Student: The target is an acyl-CoA thioesterase from Betaproteobacteria.

Target sequence: MSTEINFMEHHAMGGYFEREVPIRFAHCDPAGIVFFPQYFVMFNNFIEEWFNEELEIPYSDLLGWRRLGLPTVSLSCDFMRPSKFGDIVTFGLSVHKLGNRSITLHISCIANGEERLRAEQVLVATSLETNKSVPIPADLLERLHIFRGDKEKLTAAELRQA

Starting binder sequence: MKKLTKKEREKVEKALNEFAREQAKKGFEVTYEFLDDEPDESAKYSQAFKLSKDALLASLSMVYKDGVLTGRFTAINDDGEPADNIEISIKRI

Predicted structure:
Amino acid sequence: MSTEINFMEHHAMGGYFEREVPIRFAHCDPAGIVFFPQYFVMFNNFIEEWFNEELEIPYSDLLGWRRLGLPTVSLSCDFMRPSKFGDIVTFGLSVHKLGNRSITLHISCIANGEERLRAEQVLVATSLETNKSVPIPADLLERLHIFRGDKEKLTAAELRQA
Amino acid sequence: MKKLTKKEREKVEKALNEFAREQAKKGFEVTYEFLDDEPDESAKYSQAFKLSKDALLASLSMVYKDGVLTGRFTAINDDGEPADNIEISIKRI
Repeated sequence: MSTEINFMEHHAMGGYFEREVPIRFAHCDPAGIVFFPQYFVMFNNFIEEWFNEELEIPYSDLLGWRRLGLPTVSLSCDFMRPSKFGDIVTFGLSVHKLGNRSITLHISCIANGEERLRAEQVLVATSLETNKSVPIPADLLERLHIFRGDKEKLTAAELRQA
Repeated sequence: MKKLTKKEREKVEKALNEFAREQAKKGFEVTYEFLDDEPDESAKYSQAFKLSKDALLASLSMVYKDGVLTGRFTAINDDGEPADNIEISIKRI
């Protein structure tokens, strides 16, 4: 049960973020097949994009002046089909579980209507000053709830007033 | 369950050792272990990953925990059939 990923049902209940990603030569072994640890790099790049573009909280601000990291504490990934140099795949994510200090993501990679992999990745809000977990900051938590569909997004005027 | 022949296993071990040496230059420690379990029948060797021209592994899964990235694979023998399972672990030195 916990290893199954049901992206379609999570989509019906909440938010989903997608991006097309070209498979680059640097991701691949000499035969042009994606080398498996490179998916972890691609997942992390995709998560940064999600923060910047969908959550609208610049990832560089978190690591920089806010001194907050979101390290991965666990990842599991099942591979169904290989991806190769020249492929354009669609990465997607949804928030499966949102804790006080943790964010559990479901990530998929799809091409031509077929799943290439399924992953579950757990991030933990961590102070870069103490290296201990901390609660998710209130502004990030609010954006995560809006993304997941738990709250209605405020208008620009409402956000400026708050 | 089918095991690699002695020669097939030597090819895979050579490829893994070369891979480990290359990763060490980048600051990563690689270890591996041949497993005694049976391969998952749903894992298809059409998803195979080439470790070298003579070493073909079907990727089954990966897990990251406690700073270690661990992949689980099925070796594909010279006849194109799944054989031994292998666990490969990568961590920063």

All the structures and binding outcomes here come from computation, and none has been measured.

What does Q47D do? Q47 sits in a binder loop, against the target's P82.

Tutor: Predicted binding is stronger, and this mutant becomes the parent sequence. D47 still rests on P82. Its negative charge may suit the target's nearby R81 and K84.

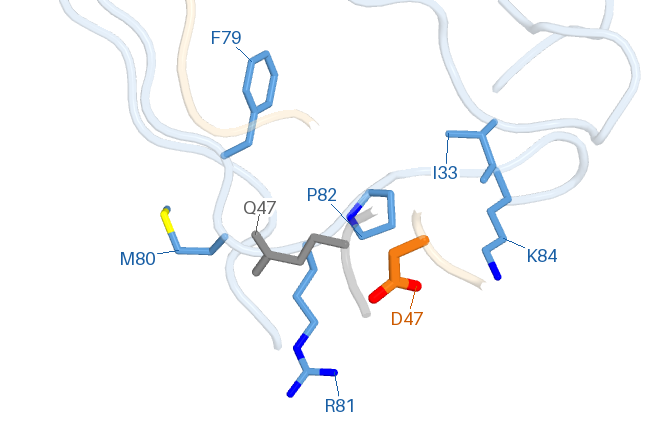
Q47D near target R81, P82 and K84, with the old side chain gray, the new one orange and target residues blue. Throughout, dashed lines are the polar contacts of just the one model drawn; a bond that most other predictions lack is treated as absent in the text.

Student: And F49Y+Y64Q? On binder strand 2, F49 touches target D29 and F35. On strand 3, Y64 touches target F40, T72 and L75, and shares a backbone hydrogen bond with L75.

Tutor: Predicted affinity falls sharply, so the pair is dropped. The model cannot place this mutant reliably. Losing the ring at 64 may uncover a hydrophobic patch, but either replacement could be responsible.

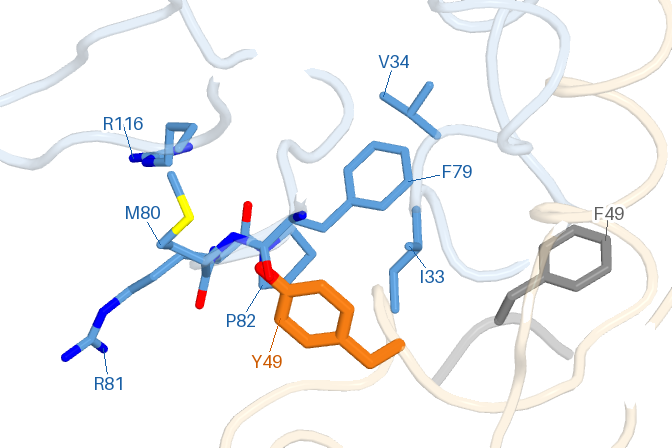
F49Y overlaid on the parent's pose, near target I33, V34 and F79.

Student: What about S46E, where the binder's loop only grazes target I33 and K84?

Tutor: It scores above the parent sequence and is carried forward. E46 grazes the same residues, so contacts don't explain the gain. Longer-range attraction to K84 is one possibility.

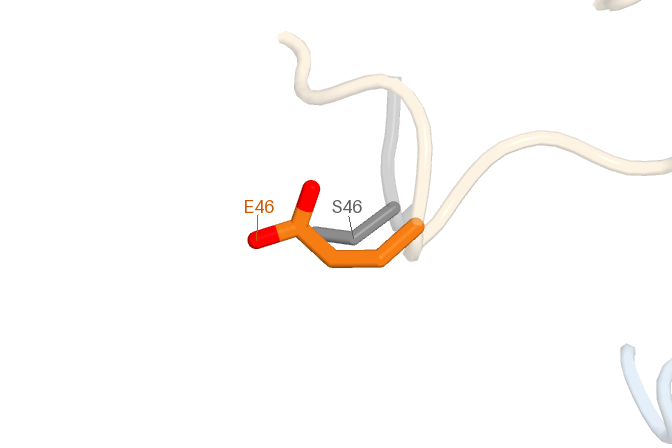
S46E, with no target residue close enough to be drawn.

Student: G71L+F73I changes binder strand 4, where G71 brushes target F36 and F73 leans on it. How does that fare?

Tutor: It is much less likely to bind, by the model, and is set aside. L71 reaches F36, but I73 has no stable contact. Binder D47 gains a salt bridge to target R81, while binder F49, L69 and I90 lose target D29, P37 and F36, respectively. Moving bulk along the strand may disturb how the sheet sits.

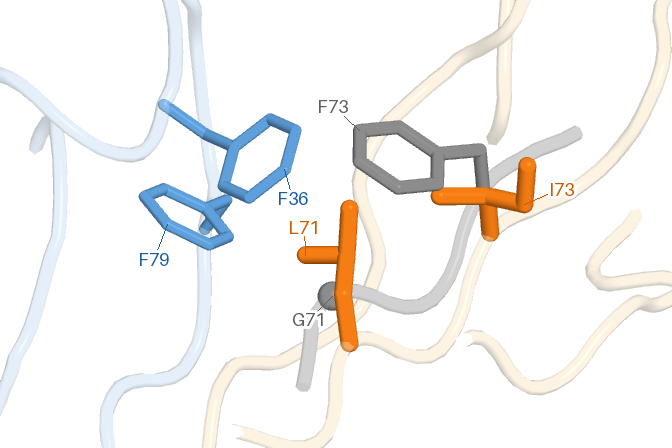
G71L+F73I beside target F36 and F79.

Student: What happens with M62V+G71W? Binder G71 has just that light touch on target F36, while M62, on strand 3, contacts target F36, C77 and F79 and pairs with the C77 backbone.

Tutor: Predicted binding is far weaker, and the parent sequence stays. No reliable bound structure emerges. Valine may be too short or tryptophan too bulky, but their effects can't be separated.

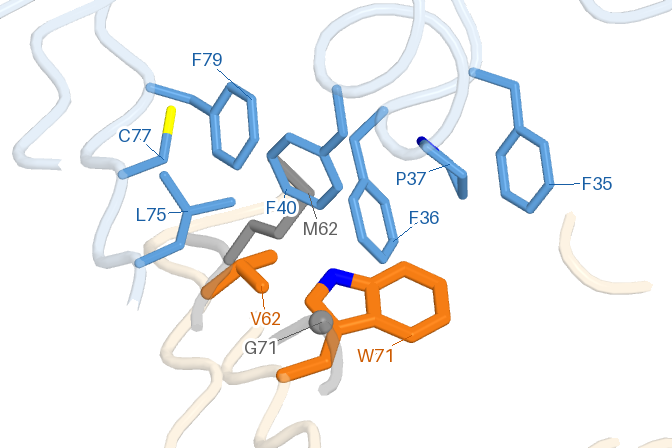
M62V+G71W among target F36, L75, C77 and F79.

Student: And E46P+L60Y? Binder E46 skims target I33 and K84, and L60, on strand 3, makes a backbone hydrogen bond with target F79.

Tutor: This mutant scores far below the parent sequence and is discarded. Y60 keeps the backbone bond, and P46 has no lasting contact. Those small changes don't explain so large a drop, though proline could distort the loop or tyrosine crowd its neighbours.

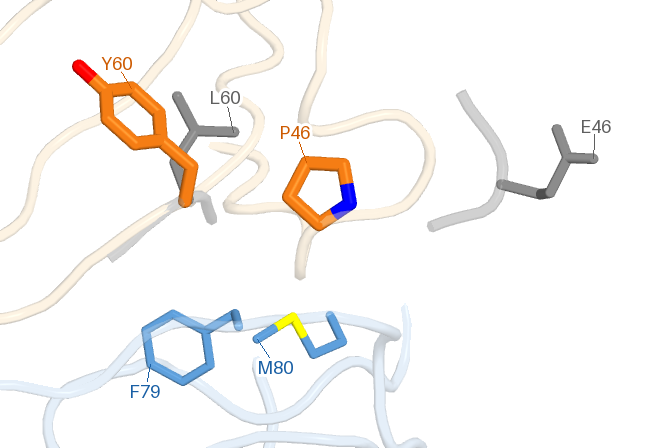
E46P+L60Y with target F79 and M80.

Student: M62I+V63S alters neighbours on binder strand 3. M62 lies against target F36, C77 and F79, and V63 against target S76. What follows?

Tutor: Predicted affinity falls, so neither is kept. I62 retains the backbone bond to C77 and touches target F36, Y39 and F79, while S63 only brushes target L75 and S76. Branched isoleucine may fit less well than flexible methionine, or serine may support the strand less well than valine.

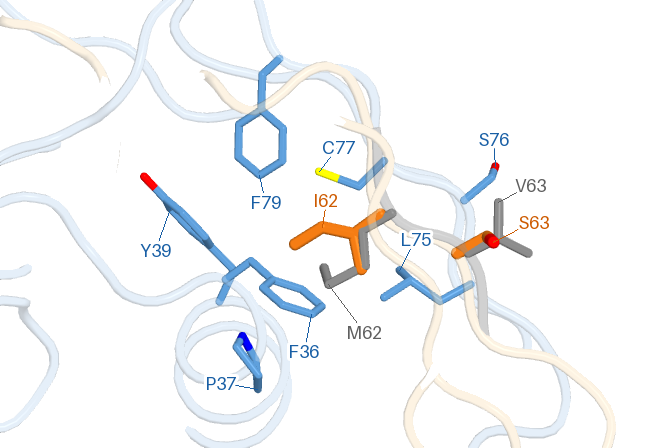
M62I+V63S near target F36, Y39, S76, C77 and F79.

Student: What does F49L do alone? In the parent sequence, F49 now contacts target D29, I33 and F35.

Tutor: It is predicted to be deleterious and is left behind. L49 finds no consistent partner. Binder D47 also loses target P82, and binder K50 loses its backbone hydrogen bond to D29. Hydrophobicity alone seems insufficient to hold this target loop.

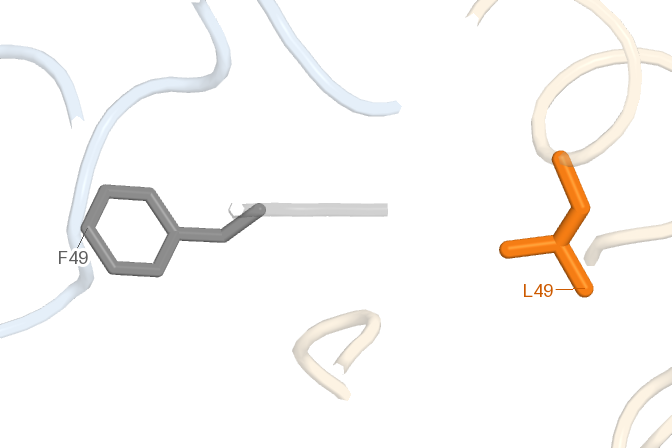
F49L with the old binder overlaid on the new pose and no target residue near enough to draw.

Student: How about S59L? That serine, on binder strand 3, sits against target F79.

Tutor: The mutant is far less likely to bind, by the model, so serine stays. Its placement is too uncertain to read contacts from. Perhaps only a small side chain fits beside F79.

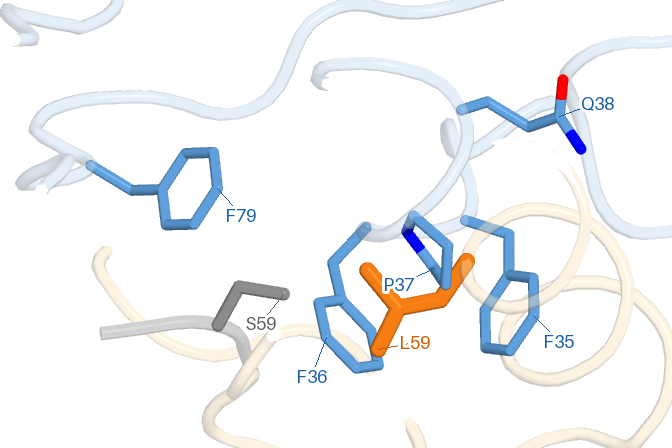
S59L overlaid on the parent's pose, near target F35, F36 and F79.

Student: And V63Y, where the binder's valine meets target S76?

Tutor: It is predicted to be neutral, and the parent sequence is unchanged. Y63 still meets S76, and binder M62 gains contacts with target Y39, F40 and F43. Extra contacts need not mean stronger predicted binding.

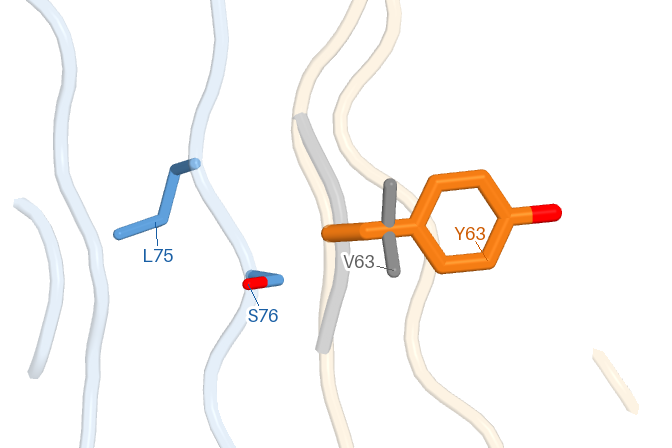
V63Y beside target L75 and S76.

Student: What of M62I+L69M? Binder M62 touches target F36, C77 and F79, and L69, on strand 4, covers target F36, P37 and F40.

Tutor: Predicted affinity falls steeply, and the pair is rejected. There is no dependable pose. M62I fares less badly alongside V63S, hinting that L69M adds a cost, but neither replacement appears alone.

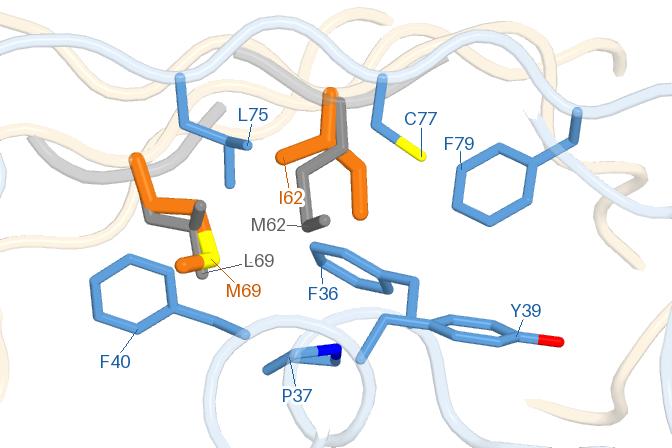
M62I+L69M among target F36, P37, F40, C77 and F79.

Student: F49E replaces the binder ring that contacts target D29, I33 and F35. What is the result?

Tutor: Predicted binding is much weaker, so it isn't adopted. The model settles on no trustworthy complex. Glutamate would plausibly repel D29 and be costly to bury beside I33 and F35.

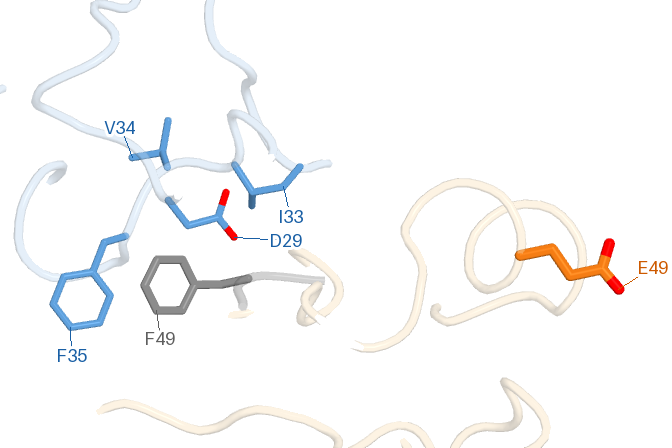
F49E overlaid on the parent's pose, with target D29, I33, V34 and F35.

Student: And D47I? In the current parent sequence, D47 rests on target P82 and forms a salt bridge with target K84.

Tutor: It scores far below the parent sequence, which keeps its aspartate. I47 lies against target F79, M80 and R81 instead. Binder K50 gains target A31, and binder F49 loses target I33. Without the charge pair, the loop probably shifts to a less favorable position.

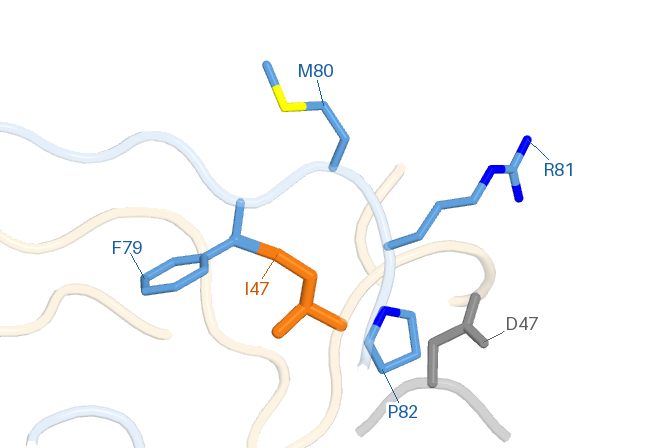
D47I with the old binder overlaid on the new pose, near target F79, M80, R81 and P82.

Student: What about F19W+F49N? F19, on binder helix 1, touches target F35, and binder F49 touches target D29, I33 and F35.

Tutor: Predicted affinity rises, and both replacements enter the parent sequence. W19 stays against F35. N49 contacts D29 and F35, and hydrogen-bonds to D29 and the backbone of target I33 and V34. Binder M62 gains target L75 and binder F73 gains F35, while binder V63 loses target S76. A neutral amide can both donate and accept hydrogen bonds, which may suit this loop better than leucine or glutamate. Still, the larger ring at 19 could account for some or all of the gain.

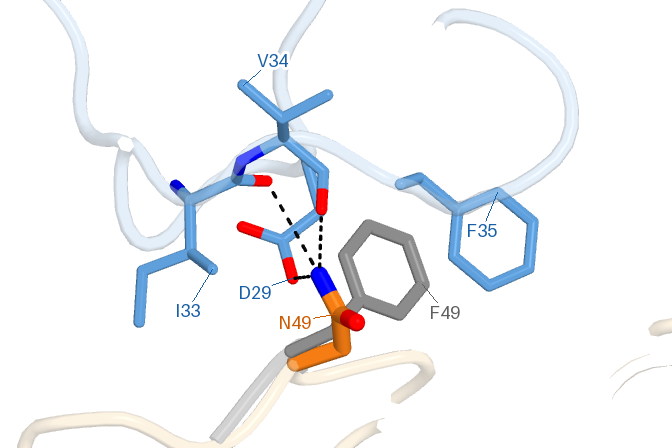
F49N beside target D29, I33, V34 and F35.

Student: How does M62D+Y64T do? Binder M62 now contacts target F36, Y39, F43, L75, C77 and F79, and binder Y64 contacts target F40, T72 and L75. Both pair with the target's backbone.

Tutor: The pair is predicted to be strongly deleterious and is not retained. No convincing pose is found. It would likely put a charge in a hydrophobic pocket while removing a broad aromatic surface.

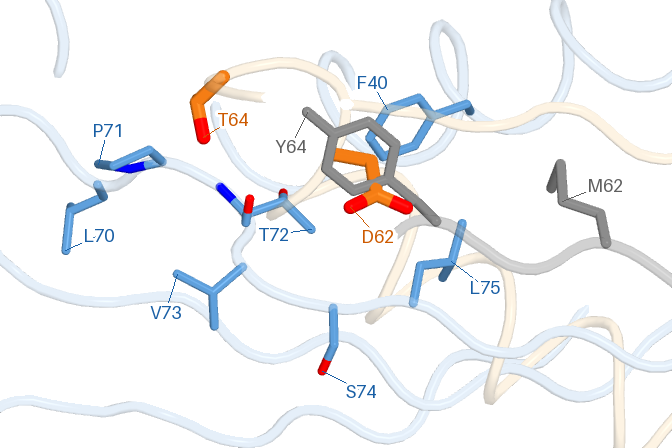
M62D+Y64T overlaid on the parent's pose, near target F40, T72 and L75.

Student: And A48L? This binder loop alanine lightly touches target D29, A31 and I33.

Tutor: Predicted binding is weaker, so alanine remains. L48 makes the same faint contacts. Binder I88 gains target F36, but binder N49 loses its packing against D29 and its hydrogen bond to the I33 backbone. The extra bulk may nudge N49 out of place.

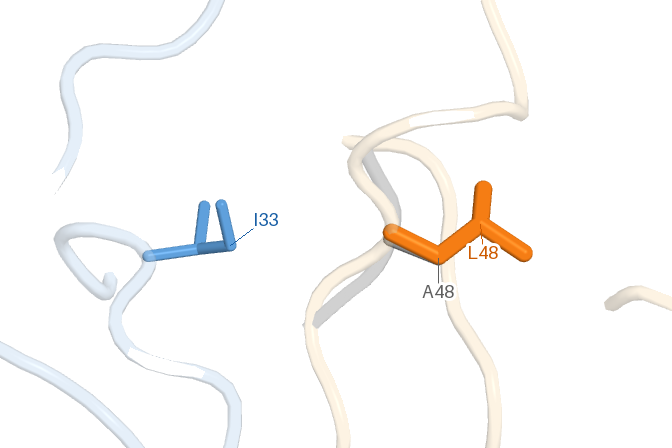
A48L beside target I33.

Student: Which design comes out best overall?

Tutor: The one carrying F19W+S46E+D47 in place of Q47 and N49 in place of F49, that is, F19W+S46E+Q47D+F49N. It scores far above the start, and its interface is predicted with confidence.

Final sequence: MKKLTKKEREKVEKALNEWAREQAKKGFEVTYEFLDDEPDESAKYEDANKLSKDALLASLSMVYKDGVLTGRFTAINDDGEPADNIEISIKRI

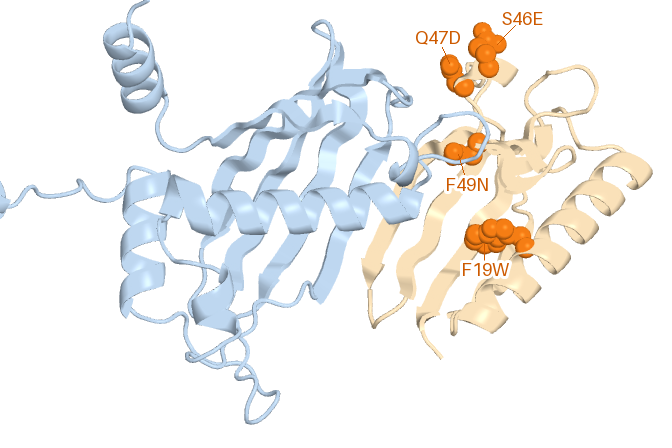
The final complex, with the target pale blue, the binder pale orange and side chains that differ from the start as orange spheres.

Student: So what does this target want from a binder?

Tutor: The predictions favor a strand that pairs with the target's own, joining the backbones of binder L60, M62 and Y64 to target F79, C77 and L75. Around it, they favor hydrophobic side chains over the target's aromatic patch: flexible methionine at 62 reaching target F36, Y39 and F43, tyrosine at 64 on target F40, and binder L69, F73 and W19 covering target F35 to P37. Those preferences rest on contacts and paired replacements, so each is tentative.

At the target's loops, they favor polar residues: acids at binder 46 and 47 near target K84 and, at least alongside W19, asparagine at 49 bonding to target D29 and the nearby backbone. Binder 48 and 59 do better small, while 63 tolerates tyrosine.

They disfavor leucine or glutamate at binder 49, trading the acid at 47 for isoleucine, and the combinations that shorten, branch or charge the side chains at 62 and 64 or add bulk at 71.